# Side-chain changes in a minibinder designed against a HigA-family antidote protein

The target was an addiction module antidote protein of the HigA family, from Pseudomonadota.

Target sequence: MAMKNPPHPGALLKDDIDELKLPVSVVAQALGITRSQLYRVLSGQSAISAEMALRLEYVIGGTADHWLSMQSAHDVAQVRKKADVITRGLHRLASSA

Starting binder sequence: MTKKQKEAREYILKLAKERAEKYGIDSIKDAAYDALFSILDSPNFDPEEFEIYLEVAEEIEEED

In silico complex, binder last:
Amino acid sequence: MAMKNPPHPGALLKDDIDELKLPVSVVAQALGITRSQLYRVLSGQSAISAEMALRLEYVIGGTADHWLSMQSAHDVAQVRKKADVITRGLHRLASSA
Amino acid sequence: MTKKQKEAREYILKLAKERAEKYGIDSIKDAAYDALFSILDSPNFDPEEFEIYLEVAEEIEEED
């Protein structure tokens, strides 16, 4: 079973950036995004999109699939906390037989 | 503007000014963005509060 509360991938990205010893402005420029866009990912306010994941792979490291997998695991964990509301009134489809 | 938003604005501008003087940064806006990185390490980090700080940095006018 995966971690009960997987961290937002922004926290892991922050650690990677910290190890680079580069200013956020330099990193944002290398990714082709604004400093505000980068900070929203780092703070967990914005999800890592597929395009962003590829930019991260090319510029920072890791793989786009890995970045997306971490984002997906985090997102699922968050929505499971709201499962009662999200799944209200839903039913499993069944084939007639 | 809430009291929390006013306090955040004062705090970020203070940090930006201090950092600009310490590191010789010409732009208060650049200094503010640089200062935000250390706030991400706070043990009591709150993403919604951080968004307020980020908005302050975005709204800083660039002047010489």
């Amino acid at each position: 079973m995966a971690m009960k509360n997987p961290p937002h991938p922004g926290a892991l990205l922050k650690d990677d950036i910290d190890e680079l010893k580069l200013p956020v402005s330099v990193v944002a420029q290398a990714l082709g995004i604004t400093r505000s866009q980068l900070y929203r990912v780092l703070s967990g306010q914005s999800a890592i999109s597929a395009e962003m994941a590829l930019r991260l792979e090319y510029v920072i490291g890791g793989t786009a699939d890995h970045w997306l997998s971490m984002q997906s695991a985090h997102d699922v964990a968050q929505v499971r906390k709201k499962a009662d509301v999200i799944t209200r009134g839903l039913h499993r489809l069944a084939s007639s037989a | 503007m809430t009291k929390k938003q006013k306090e955040a604005r004062e705090y970020i501008l203070k940090l930006a000014k201090e950092r600009a003087e310490k590191y010789g940064i010409d732009s208060i806006k650049d200094a503010a963005y640089d200062a935000l990185f250390s706030i991400l390490d706070s043990p009591n980090f709150d993403p919604e509060e951080f968004e307020i700080y980020l908005e302050v940095a975005e709204e800083i006018e660039e002047e010489d």

All structures and binding outcomes described here were computed rather than measured.

## Leu36→Asn

The starting design served as the first reference. In its second helix, Leu36 rested against target Tyr39. When Leu36→Asn was applied, binding was predicted to weaken sharply. The mutant could not be placed reliably on the target, probably because a polar amide made a poor substitute for leucine beside an aromatic ring.

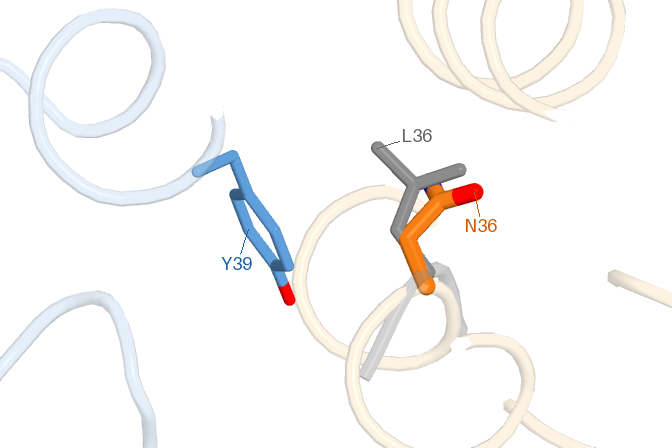
Leu36→Asn beside target Tyr39, with the old side chain in gray, the new one in orange and target residues in blue. Here and below, any dashes link polar atoms that lie close in one sampled model; the discussion ignores those that don't recur across predictions.

## Tyr33→Glu/Leu40→Phe

In the same helix, Tyr33 lay against target Arg35 and Tyr39 and hydrogen-bonded to Ser36, while Leu40 touched target Lys14, Tyr39, Leu42 and Ser43. This pair ranked far below the reference in predicted binding, and no dependable complex emerged. Glutamate gave up a broad ring surface and phenylalanine may have crowded the leucine's site; either could have been responsible.

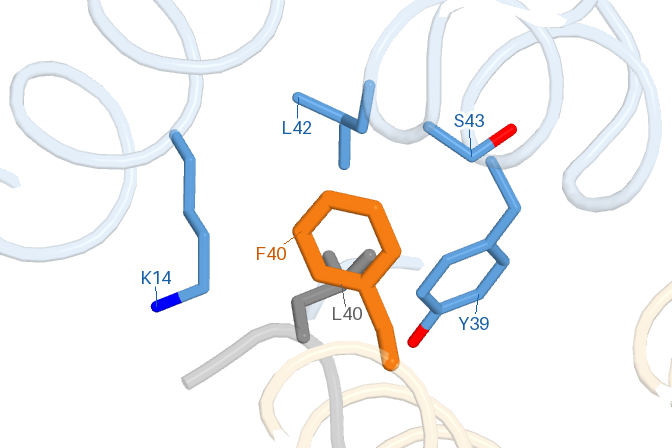
Leu40→Phe among target Lys14, Tyr39, Leu42 and Ser43.

## Phe45→Met

Phe45, in the loop between the binder's second and third helices, touched only target Ser43. Swapping in methionine gave a much weaker predicted binder with no settled position on the target. That lone contact did not explain so large an effect.

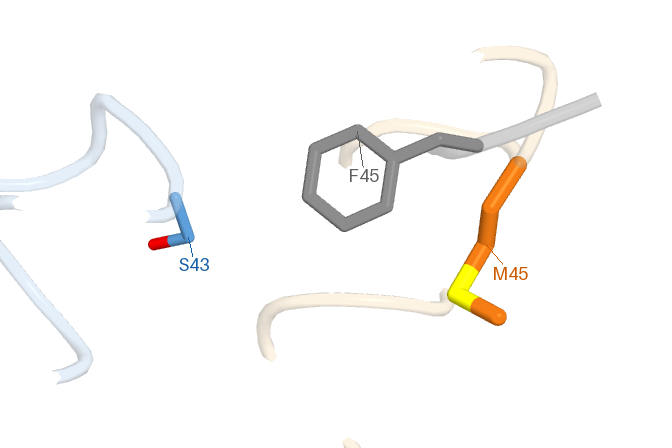
Phe45→Met near target Ser43, with the mutant overlaid on the reference pose.

## Phe37→Leu/Leu40→Arg

Phe37 reached from the second helix to target Lys14, Ile17, Asp18, Val24, Tyr39 and Leu42, sharing much of this patch with the binder's Leu40. In the modelled complex, the double mutant bound far less favorably than the reference. Its placement was uncertain. Leucine may have underfilled the largely nonpolar patch, while arginine would have brought positive charge close to target Lys14.

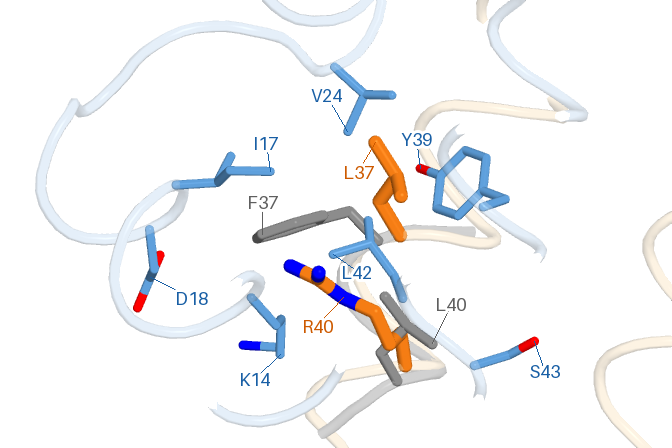
Phe37→Leu/Leu40→Arg overlaid on the reference pose, near target Lys14, Ile17, Val24, Tyr39 and Leu42.

## Asp34→Tyr/Glu51→Gln

Asp34, in the second helix, only grazed target Pro23 and Tyr39, whereas Glu51, in the third, formed a salt bridge with target Arg40. With both changes applied, the interaction was expected to weaken greatly, and no credible binding mode was found. Neutral glutamine could not preserve the salt bridge, although the bulk of tyrosine may also have interfered.

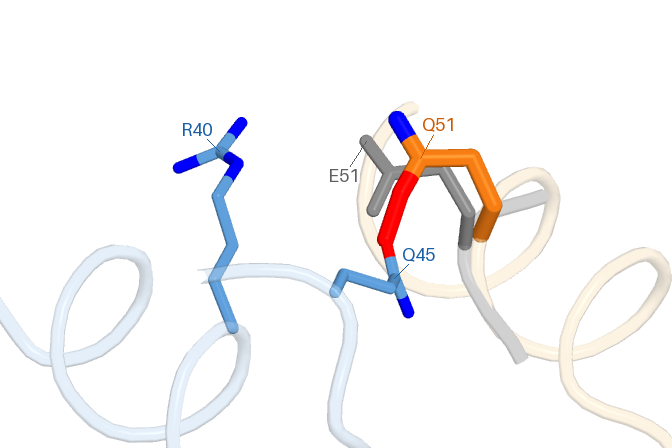
Glu51→Gln beside target Arg40 and Gln45.

## Leu54→Arg

Leu54, in the third helix, sat against target Ser36, Tyr39 and Arg40. The arginine mutant fell well short of the reference in predicted binding and lacked a reliable pose. Replacing a compact nonpolar group with a long cation next to target Arg40 plausibly caused both poor packing and repulsion.

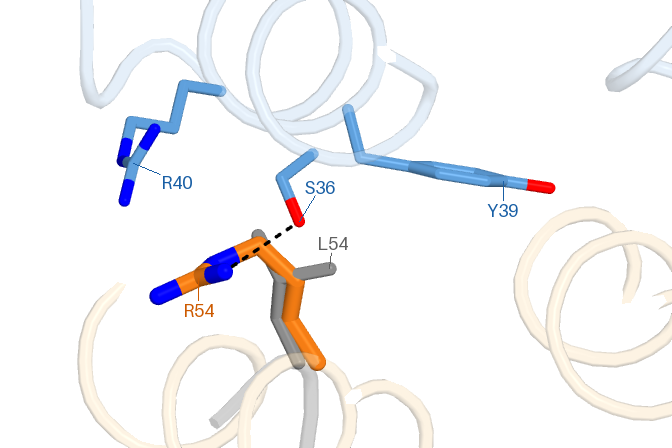
Leu54→Arg among target Ser36, Tyr39 and Arg40.

## Tyr33→Arg/Phe50→Met

The binder's Tyr33 engaged target Arg35, Ser36 and Tyr39, and Phe50, in the third helix, leaned on target Tyr39 and Ser43. Exchanging both left a far weaker binder in the prediction, without a well-defined complex. Two rings had been removed from around target Tyr39 and a positive charge added near Arg35, but these possible causes could not be separated.

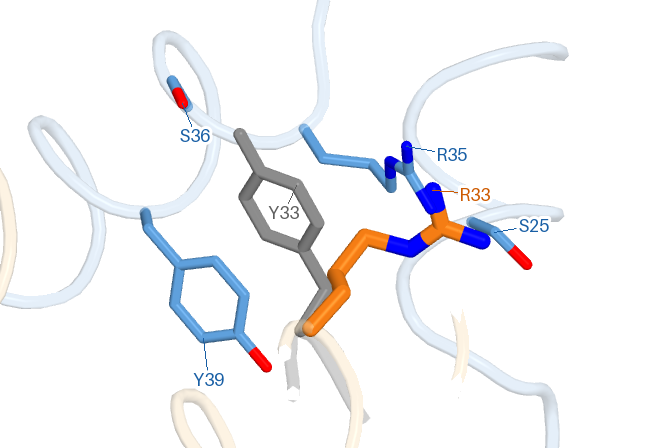
Tyr33→Arg overlaid on the reference pose, near target Arg35, Ser36 and Tyr39.

## Phe45→Gly/Glu51→Asp

These changes affected the loop residue touching target Ser43 and the acid paired with target Arg40. In the computed complex, the mutant bound about as favorably as the reference, which was retained. Gly45 made no lasting contact, while Asp51 kept the salt bridge and also touched target Gln45. Charge therefore seemed to matter more than length at position 51. The ring at position 45 was dispensable in this combination, leaving the methionine result unexplained.

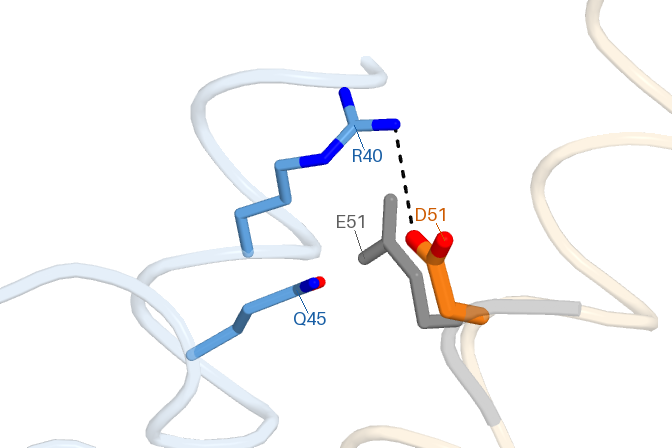
Glu51→Asp beside target Arg40 and Gln45.

## Glu48→Met/Leu54→Met

Glu48, in the third helix, only brushed target Gln45, while Leu54 contacted target Ser36, Tyr39 and Arg40. When both became methionine, binding was predicted to weaken. Met48 had no steady partner, and Met54 kept the leucine's neighbors. Elsewhere, binder Glu58 lost its bonds to target Ser36 and Arg40, and binder Lys29 approached the like-charged target Arg35. A slight repositioning may thus have cost more than was gained from a new hydrogen bond between binder Asp34 and the target's Val24 backbone.

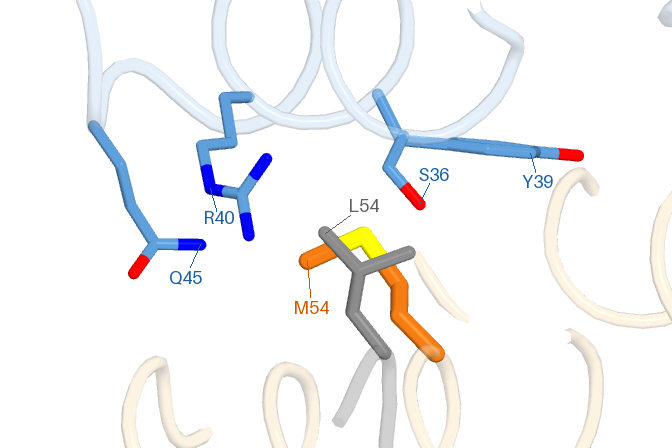
Leu54→Met with target Ser36, Tyr39, Arg40 and Gln45.

## Glu48→Gln/Glu58→Arg

Glu48 was marginal to the interface, but Glu58, further along the third helix, hydrogen-bonded to target Ser36 and formed a salt bridge with Arg40. The mutant ranked below the reference in predicted binding. Neither new residue held a contact, and binder Leu54 left target Ser36. Binder Asp34 gained a backbone bond to target Val24, and binder Glu61 paired with target Arg35, but these apparently did not offset the charge reversal beside Arg40.

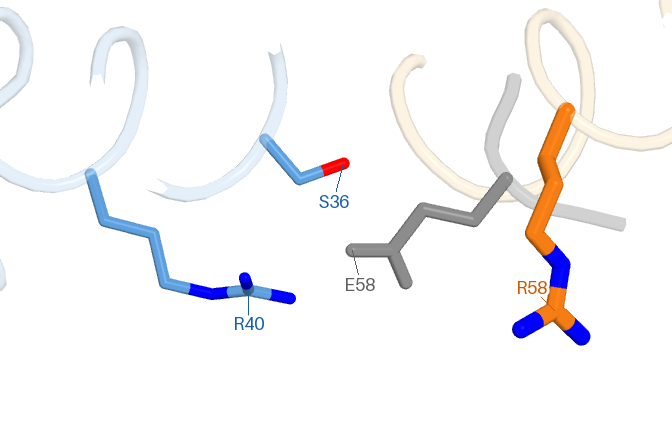
Glu58→Arg near target Ser36 and Arg40.

## Asp30→Arg/Asp41→Lys

Toward opposite ends of the second helix, Asp30 formed a salt bridge with target Arg35 and Asp41 with target Lys14. Swapping in two basic residues produced a much weaker predicted binder that could not be positioned with confidence. Each new side chain would have faced a like charge, so repulsion at one or both sites was a likely cause.

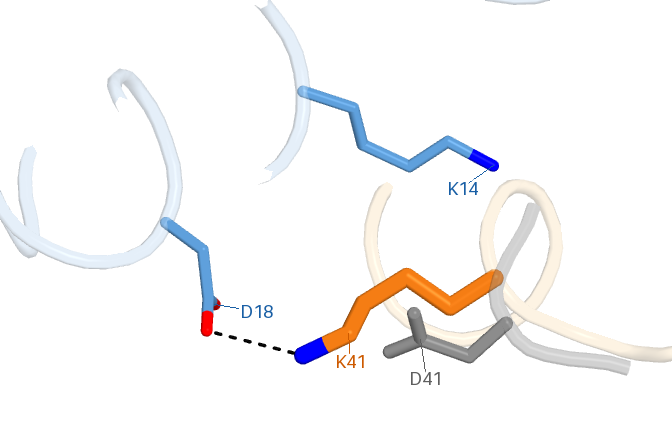
Asp41→Lys near target Lys14 and Asp18.

## Asp30→Met/Glu58→Tyr

Binder Asp30 and Glu58 paired with target Arg35 and Arg40, respectively, and Glu58 also bonded to target Ser36. The modelled mutant bound far less favorably than the reference and adopted no trustworthy pose. Losing both arginine partners together suggested that uncharged replacements were inadequate at one or both positions.

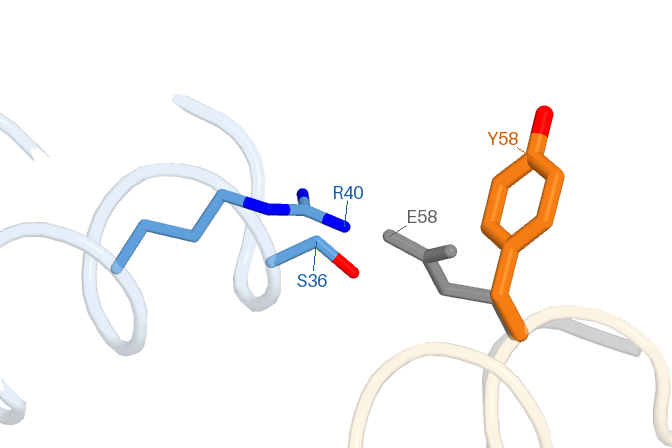
Glu58→Tyr overlaid on the reference pose, near target Ser36 and Arg40.

## Asp41→Met

Binder Asp41 lay against target Lys14 and formed a salt bridge with it. When Asp41→Met was applied, binding was predicted to strengthen, and this mutant became the reference. Met41 packed against both target Lys14 and Asp18. Binder Leu40 gained a backbone hydrogen bond with Lys14, although binder Phe37 no longer touched that lysine. With opposite charges side by side on the target, a neutral, flexible side chain could probably cover both while repelling neither.

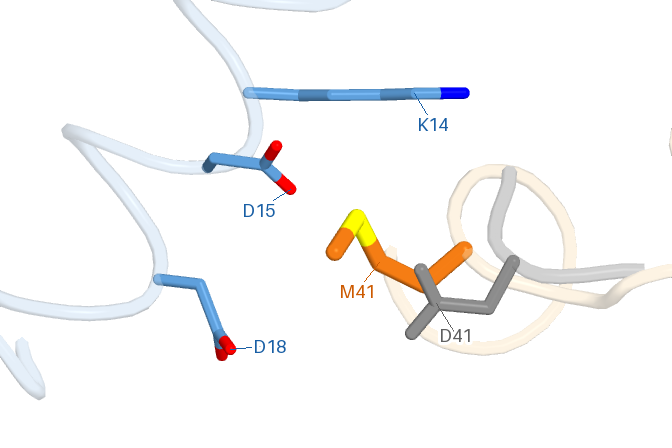
Asp41→Met beside target Lys14, Asp15 and Asp18.

## Leu40→Gln/Leu54→Ile

In the new reference, Leu40 contacted target Lys14, Tyr39, Leu42 and Ser43, and Leu54 contacted target Ser36, Tyr39 and Arg40. The double mutant stood far below the reference in predicted binding, with no convincing placement. Glutamine introduced polarity into a packed site, and isoleucine's branch near the backbone may have fitted poorly; their separate effects were unknown.

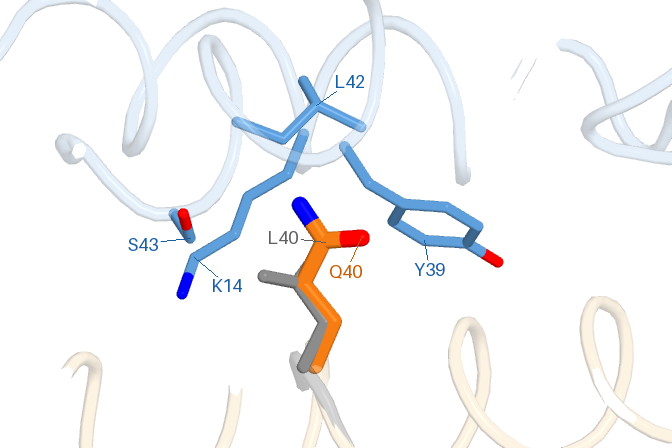
Leu40→Gln overlaid on the reference pose, among target Lys14, Tyr39, Leu42 and Ser43.

## Glu58→Lys

Binder Glu58 still bridged target Ser36 and Arg40. With lysine swapped in, the design became a much weaker predicted binder. Lys58 found no stable partner, and binder Asp30 lost its salt bridge to target Arg35, although binder Asp34 gained a hydrogen bond to the target's Ser25 backbone. This single change supported the inference that the site beside Arg40 favored an acid.

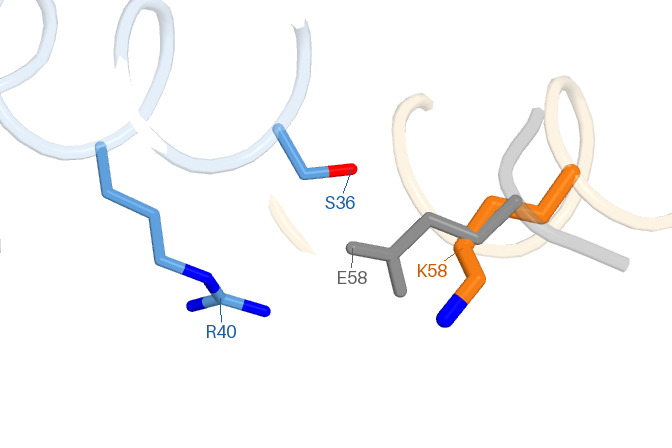
Glu58→Lys near target Ser36 and Arg40.

## Phe37→Arg/Met41→Asp

Binder Phe37 covered target Ile17, Asp18, Val24 and Tyr39, while Met41 lay against target Lys14 and Asp18. In the model, this mutant bound less favorably than the reference. Arg37 formed a salt bridge with target Asp18 and Asp41 regained its bridge to Lys14, but the packing at both positions was lost, as was binder Leu40's backbone bond with Lys14. Ion pairs seemed a poor trade for packing here, though reverting position 41 could itself have accounted for the decline.

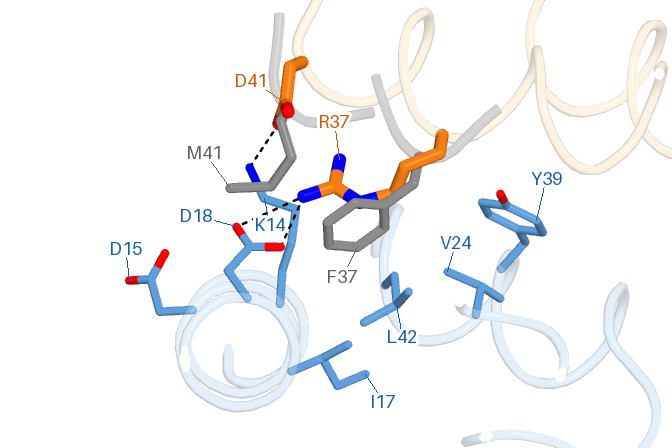
Phe37→Arg/Met41→Asp near target Lys14, Ile17, Asp18, Val24 and Tyr39.

## Asp34→Glu/Pro47→Lys

Binder Asp34 made only glancing contact with target Pro23, Val24, Ser25 and Tyr39. Pro47, at the start of the third helix, had a backbone hydrogen bond with target Gln45. With both changes applied, binding was expected to strengthen, and the mutant became the reference. Glu34 rested on target Pro23 and hydrogen-bonded to the backbone of Val24 and Ser25. Lys47 lay along target Ser43, Gly44 and Gln45 in place of the earlier hydrogen bond. Longer reach probably helped at these interface edges, but neither change was tested alone.

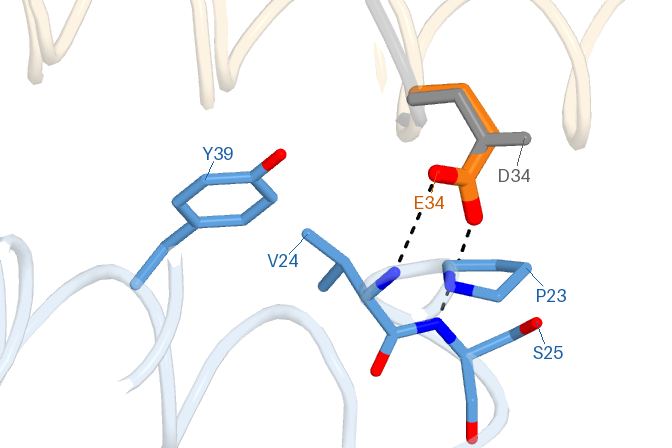
Asp34→Glu beside target Pro23, Val24, Ser25 and Tyr39.

## Ile12→Leu/Ile28→Glu

Neither Ile12, in the binder's first helix, nor Ile28, in its second, touched the target consistently. The mutant roughly matched the reference in predicted binding and was not carried forward. Both new residues remained out of contact. Additional interactions of binder Glu34, Lys47 and Glu61 with target Val24, Gln45 and Arg35, respectively, brought no clear benefit.

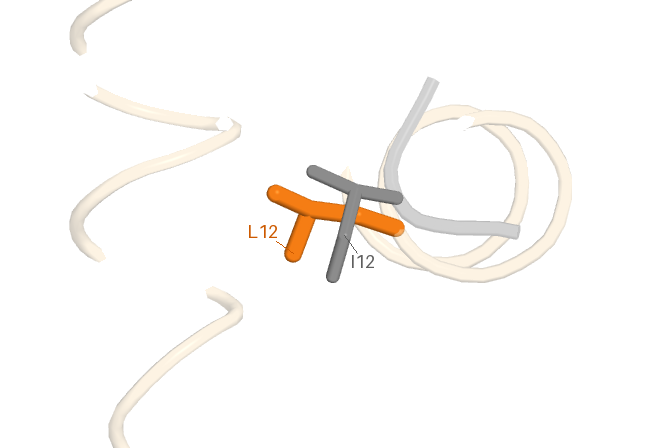
Ile12→Leu, with no target residue close enough to be drawn.

## The final design and the preferences of the target

The best design carried Asp34→Glu/Asp41→Met/Pro47→Lys. It was predicted to bind better than the starting design, through a confidently modelled interface.

Final binder sequence: MTKKQKEAREYILKLAKERAEKYGIDSIKDAAYEALFSILMSPNFDKEEFEIYLEVAEEIEEED

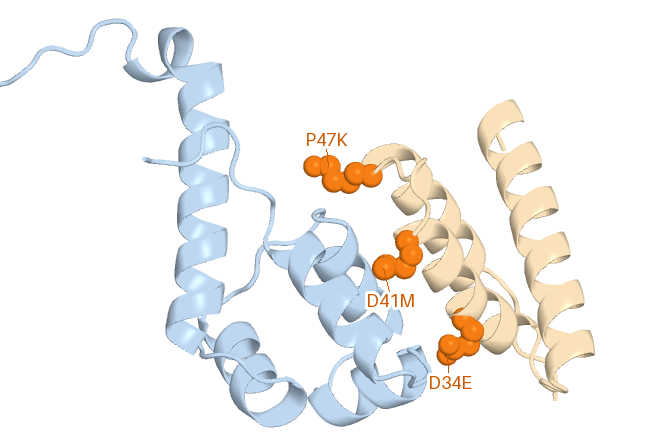
The final complex, with the target in pale blue, the binder in pale orange and the changed side chains as orange spheres.

The predictions favored a nonpolar and aromatic core around target Tyr39, supplied by binder Tyr33, Leu36, Phe37, Leu40, Phe50 and Leu54. Every mutant altering these residues had weaker predicted binding, although only positions 36 and 54 were changed alone. They also favored acids facing the target's arginines, with position 30 opposite Arg35 and positions 51 and 58 opposite Arg40. Aspartate appeared able to replace glutamate at position 51.

At the edges, the models preferred neutral methionine at position 41, over target Lys14 and Asp18, even at the cost of a salt bridge. They also preferred the combination of Glu34, reaching the target backbone at Val24 and Ser25, and Lys47, lying along target Ser43 to Gln45. The predictions argued against polar or charged replacements in the core, positive charge facing the target's arginines, and methionine at position 45.